# Reading a nanobody interface with a Staphylococcaceae hydrolase

The target is a hydrolase from Staphylococcaceae, possibly one domain of it: MNLQCVVTDMDGTFLDSRSQFDREAFRRLKGRCEEKGIRFAFCTGKQCDRVVKILNGLERDAYIVGDSATRIQFNGDNIWSQTFDRQLGLLLIQRLQQIDLAQTIIACTEKSAYVLNQINESERQIVHGSYETVTYINQFDEIQEDFLKITVHDPKQQCFEHVEKIKDFEEQLYVVASEAAWIDITAKDVDKGKTIQRLQQLLGCSQDSTIAFGDGLNDVALFNAAGIKVAMDNAYPELKRKADLIARDNNHNGVIHTLNVLLDLER

The starting binder is a nanobody of 116 residues: EVQLVESGGGLVQPGRSLTLSCAASGFTVGNWIMGWYRQAPGKQRELVAAIVRVFLLFADSVKGRFTISRDNAKNSIYLQMNSLRPEDTALYYCAAYLLEEDWLYWGQGTQVTVSS

The site combines the target's N-terminus, strand residues including I228, L245 and I246, and a helix presenting H257, T258, V261, L262, L265 and E266. Loops add the charged D208, D233, D244 and R248. The nanobody meets this surface mainly through two of its binding loops, CDR2 and CDR3. Numbering runs sequentially along each chain, without an antibody scheme.

Every structure and binding outcome here comes from computation rather than measurement. Each trial makes one or more swaps in the template, meaning the best design so far, and is compared with it.

## I33W

Would I33W disrupt binding to the target? Yes, predicted binding is severely disrupted, and the template stays.

The binder's I33, in CDR1, only grazes the target's L245, V261, L262 and L265. With tryptophan there, the nanobody cannot be placed reliably. The surroundings are hydrophobic, but they probably lack room for a rigid double ring.

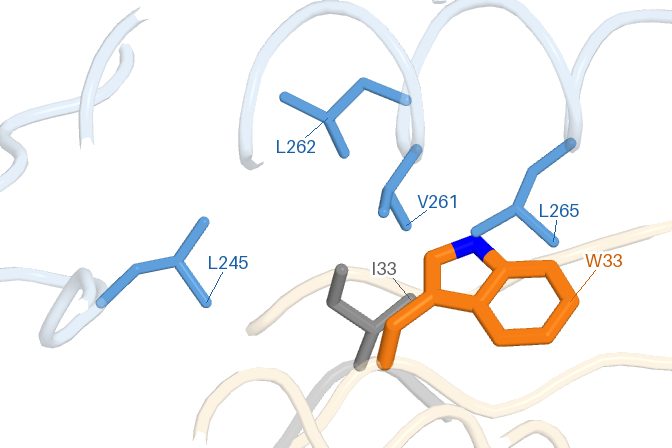
I33W beside the target's L245, V261, L262 and L265, with the old side chain gray, the new one orange and target residues blue. These views use one predicted model apiece and draw its polar contacts as dashes; only those that persist from model to model count as bonds in the text.

## G30S + V52A

In what direction, if any, would G30S + V52A move binding? In neither; predicted binding stays about put, so the template is unchanged.

In CDR1, G30 brushes the target's D244, while V52 in CDR2 rests against the target's L245. Neither replacement holds a consistent contact, and the binder's R53 loses its salt bridge to D244. Meanwhile the binder's V54 and E100 meet the target's D244 and D233, respectively, and its L56 forms a backbone hydrogen bond with the target's M1. These gains may offset the losses.

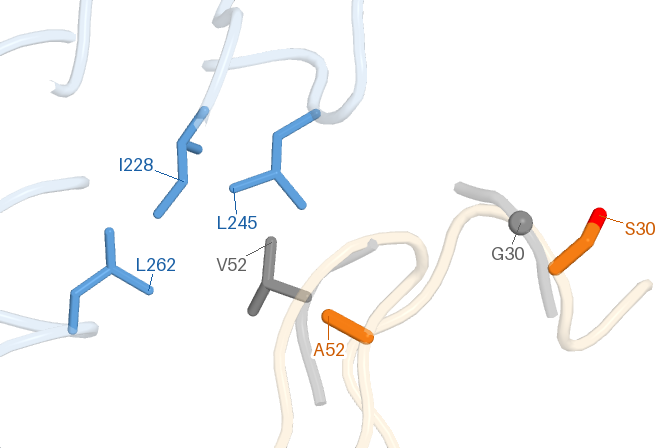
G30S + V52A, shown with the target's I228, L245 and L262.

## L99S + D102Y

Compared with the template, does the L99S + D102Y version have improved binding? No, predicted binding declines sharply, and both swaps are dropped.

In CDR3, L99 nestles against the target's L245, T258 and V261, while D102 makes a salt bridge with the target's R248 and a hydrogen bond with its H257. The variant yields no trustworthy complex. Losing a hydrophobic anchor or a charge pair could each explain this, and the trial cannot separate them.

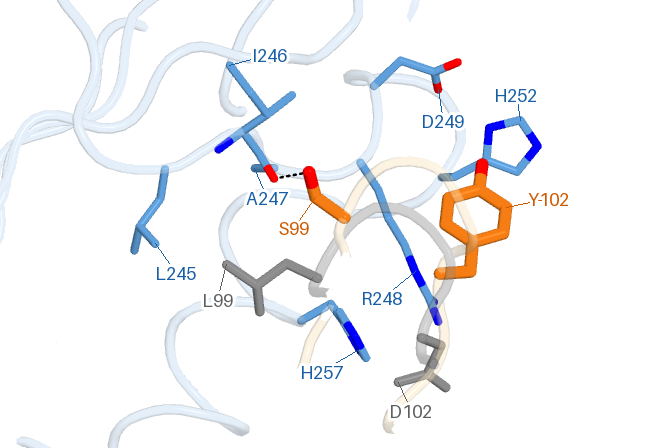
L99S + D102Y among target residues including L245, R248 and H257.

## R53Q + L99W

True or false: R53Q + L99W would boost affinity for the target? False; predicted affinity goes far down, and the template stands.

Glutamine removes the charge that pairs CDR2's R53 with the target's D244. Tryptophan adds bulk where the binder's L99 fits against the target's L245, T258 and V261. No dependable arrangement emerges. Crowding is a reasonable suspect, since the salt bridge vanishes without net harm in G30S + V52A, but neither swap is tested alone.

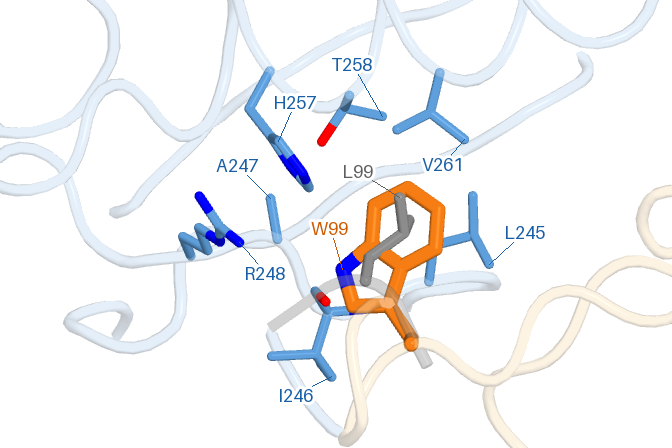
L99W with target residues including L245, T258 and V261.

## E100S

What does E100S do to the interaction? It greatly tightens the modelled interaction, and the swap enters the template.

E100 in CDR3 lies against the target's I246. Serine keeps that contact and adds a backbone-to-backbone hydrogen bond with it. The binder's N31 also gains hydrogen bonds to the target backbone at A243 and D244.

Removing a negative charge near the target's D233 may let the loop settle against the strand. The predicted gain comes even though the binder's E101 now sits close to that same acid.

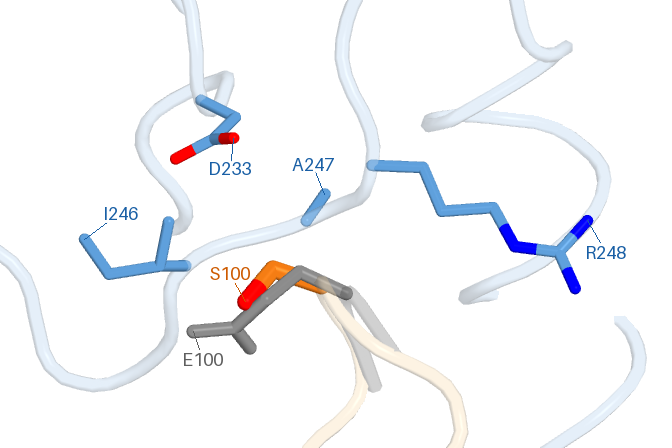
E100S beside the target's D233, I246, A247 and R248.

## F55W

Does F55W cost us anything in binding? No, it gains predicted binding and is carried forward.

In the template, CDR2's F55 touches the target's M1, L3, D208, S209 and I228. Tryptophan retains M1 and I228, gives up the others and reaches L262. Its larger ring may cover this hydrophobic patch better, although the contacts alone do not clearly explain the gain.

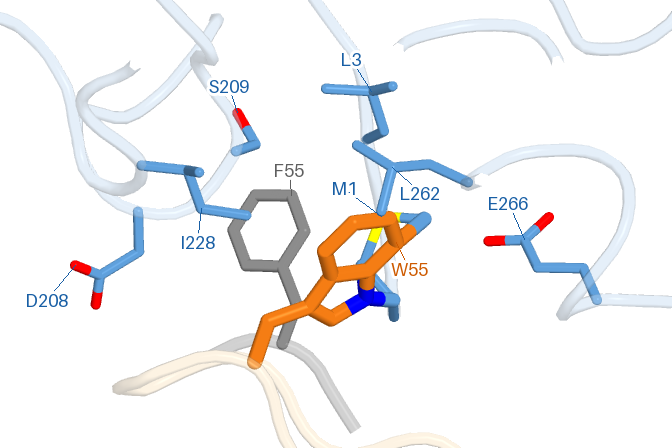
F55W with target residues including M1, I228 and L262.

## R53H + V54I

Would R53H + V54I disrupt binding? No, the pair enhances predicted binding, and both swaps join the template.

At CDR2 position 53, histidine trades the salt bridge with the target's D244 for a hydrogen bond and also leans on the target's I228. Next door, V54 only skims the target's G227, whereas the longer isoleucine sits against both G227 and D208. The binder's V52 now reaches the target's L262, and its W55 reaches the target's N2 and S209. The whole loop seems to fit more closely, though neither swap can take the credit alone.

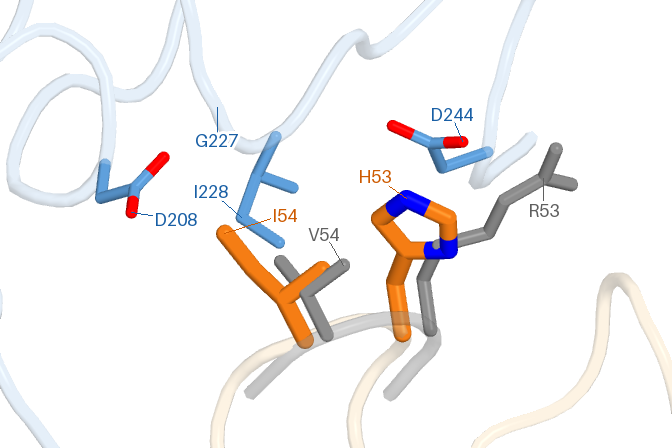
R53H + V54I beside the target's D208, G227, I228 and D244.

## G30I + L57I

Which way, if any, would G30I + L57I move binding? Upward, in the prediction, and the template takes both swaps.

In CDR1, I30 makes only glancing contact with the target's D244, as glycine does. In CDR2, I57 meets the same target residues as leucine: M1, L265 and E266. The contacts therefore do not explain the result. Isoleucine branches close to the backbone and might steady either loop, but that is conjecture.

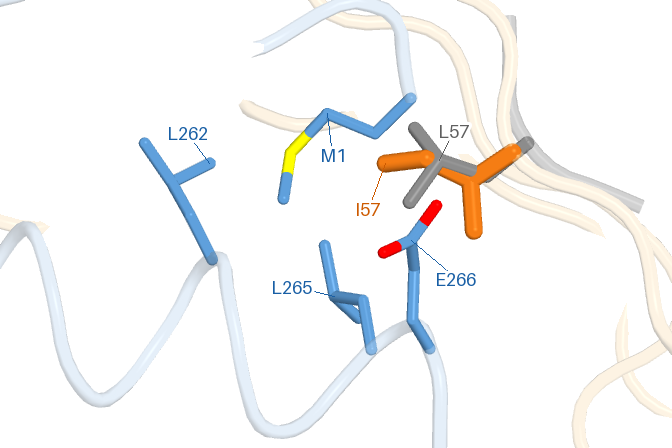
L57I with the target's M1, L262, L265 and E266.

## N31Q

Does the N31Q version bind better than the template? No, predicted binding is on a par, so N31 remains.

This CDR1 asparagine hydrogen bonds to the target backbone at A243 and D244. The longer glutamine bonds at K240 and A243 and lies against D244 and I246, while the binder's V52 picks up the target's I228. A longer set of contacts need not mean a better design.

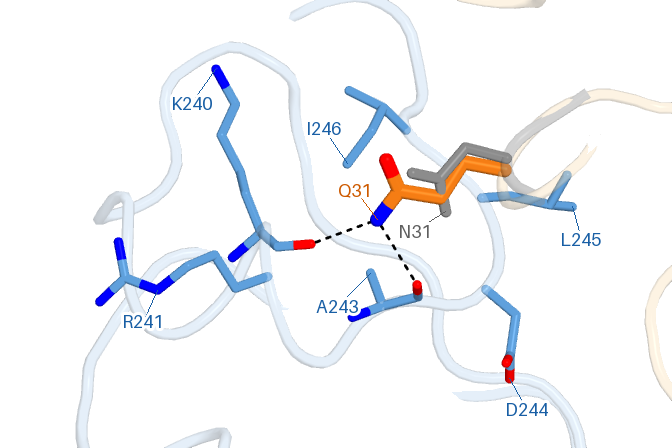
N31Q near target residues including K240, A243, D244 and I246.

## N31I

True or false: N31I would raise the binder's affinity? False; computed affinity stays about level, and the swap is left out.

Isoleucine's side chain cannot make asparagine's hydrogen bonds to the target backbone, and instead rests on the target's D244 and I246. Either that packing compensates, or the bonds contribute little to begin with.

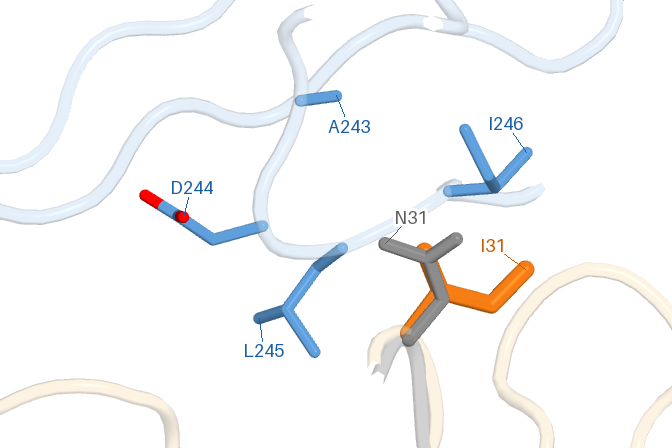
N31I beside the target's A243, D244, L245 and I246.

## Y97N

What does Y97N do to the interaction? It loosens the predicted interaction, so the template keeps Y97.

This CDR3 tyrosine presses against V261 on the target's helix, which asparagine scarcely reaches. A short polar side chain probably leaves exposed some hydrophobic surface that the ring covers.

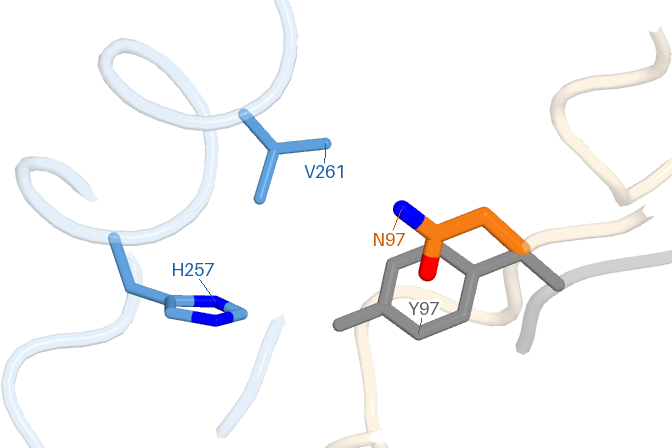
Y97N with the target's H257 and V261.

## N31R

Does N31R cost us anything in binding? No cost; predicted binding holds, but with no gain the template stays.

Where the binder's N31 bonds to the target backbone at A243 and D244, arginine bonds at K240, R241 and A243 and lies along D244 and I246. With amide, hydrophobic and charged side chains faring alike, this position appears permissive.

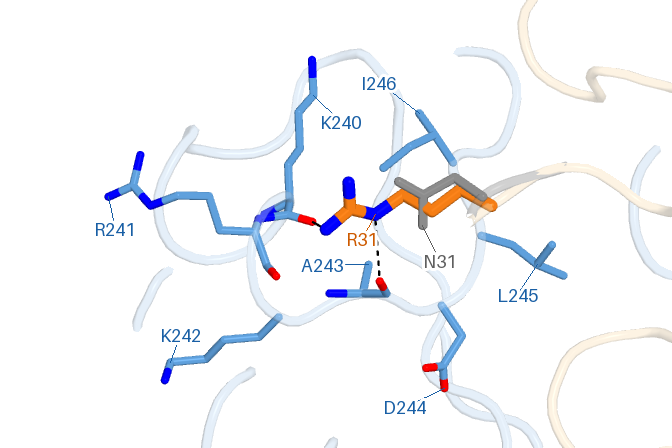
N31R along the target's stretch from K240 to I246.

## S100K

Would S100K disrupt binding? No, modelled binding looks undisturbed, and S100 stays in the template.

Lysine preserves this CDR3 position's packing and backbone hydrogen bond with the target's I246, and adds a salt bridge to the target's D233. The cost of taking charges out of water may cancel that benefit. Serine and lysine both share the backbone bond and lack glutamate's negative charge, which suggests these features matter more than size.

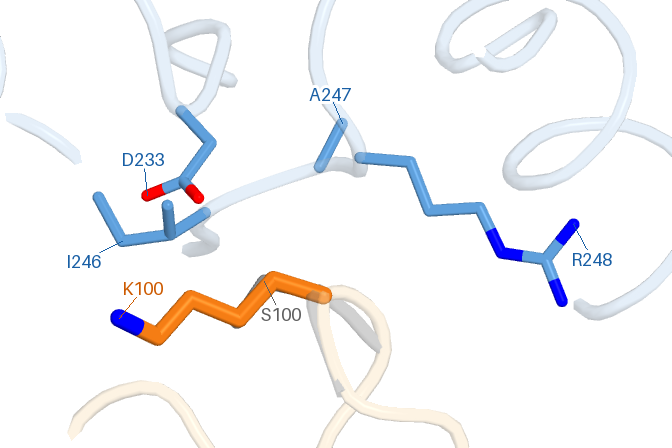
S100K beside the target's D233, I246, A247 and R248.

## I54Y + W55V

In what direction, if any, would I54Y + W55V move binding? Steeply downward, by prediction, and neither swap is kept.

In CDR2, I54 sits against the target's D208 and G227, but tyrosine finds no lasting partner. W55 by now spreads across the target's M1, N2, L3, S209, I211 and I228 and hydrogen bonds to the D208 backbone. Valine keeps only M1 and I228. The binder's N31 also loses its bond to the target's A243, and its H53 leaves the target's I228. Losing the broad ring is a likely cause, though the tyrosine may contribute too.

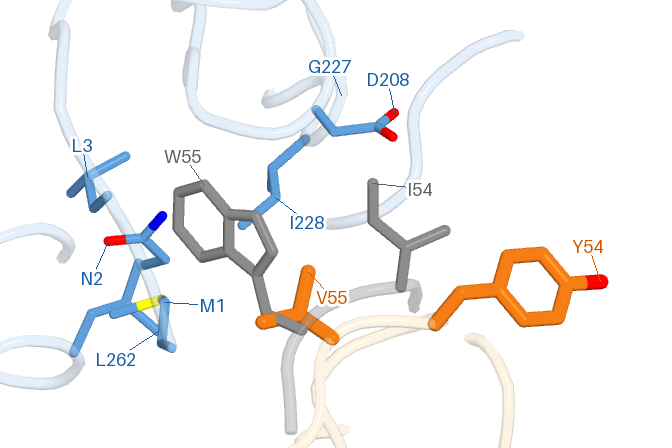
I54Y + W55V with target residues including M1, D208, G227 and I228.

## The design with G30I + R53H + V54I + F55W + L57I + E100S

The best design of the series carries these six swaps. Its interface is modelled with confidence, and it is predicted to bind far better than the start.

Its sequence is: EVQLVESGGGLVQPGRSLTLSCAASGFTVINWIMGWYRQAPGKQRELVAAIVHIWLIFADSVKGRFTISRDNAKNSIYLQMNSLRPEDTALYYCAAYLLSEDWLYWGQGTQVTVSS

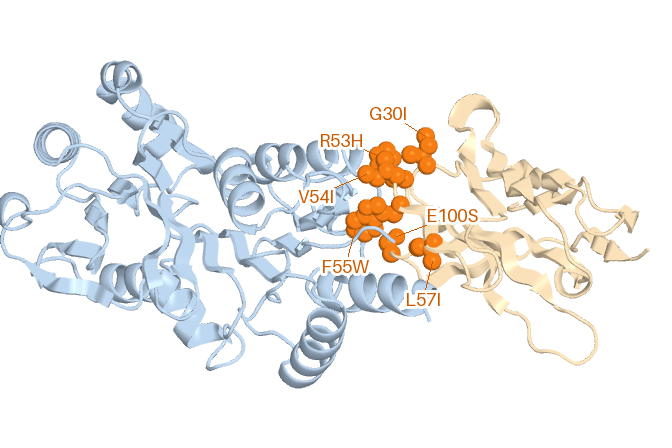
The whole final complex, with the target pale blue, the binder pale orange and side chains that differ from the start as orange spheres.

## What this target wants from a binder

The predictions favor a closely fitted, mostly hydrophobic CDR2. Tryptophan at binder position 55 covers the target's N-terminus and I228, supported by H53 and I54 near the target's D244 and G227. The binder's V52 meets the target's L245 and L262, while I57 and framework L47 meet its L265.

In CDR3, they favor a ring at 97 over the target's V261, and serine or lysine at 100 with a backbone bond to the target's I246. They also support keeping leucine at 99 and aspartate at 102, opposite the target's L245 and R248 respectively, though that evidence comes only from paired swaps. Binder position 31 accepts varied chemistry.

The predictions argue against tryptophan at 33, asparagine at 97 and glutamate at 100. With less certainty about the individual swap responsible, they also argue against making 99 bulky or small and polar, removing the acid at 102, or pairing a large ring at 54 with a small side chain at 55.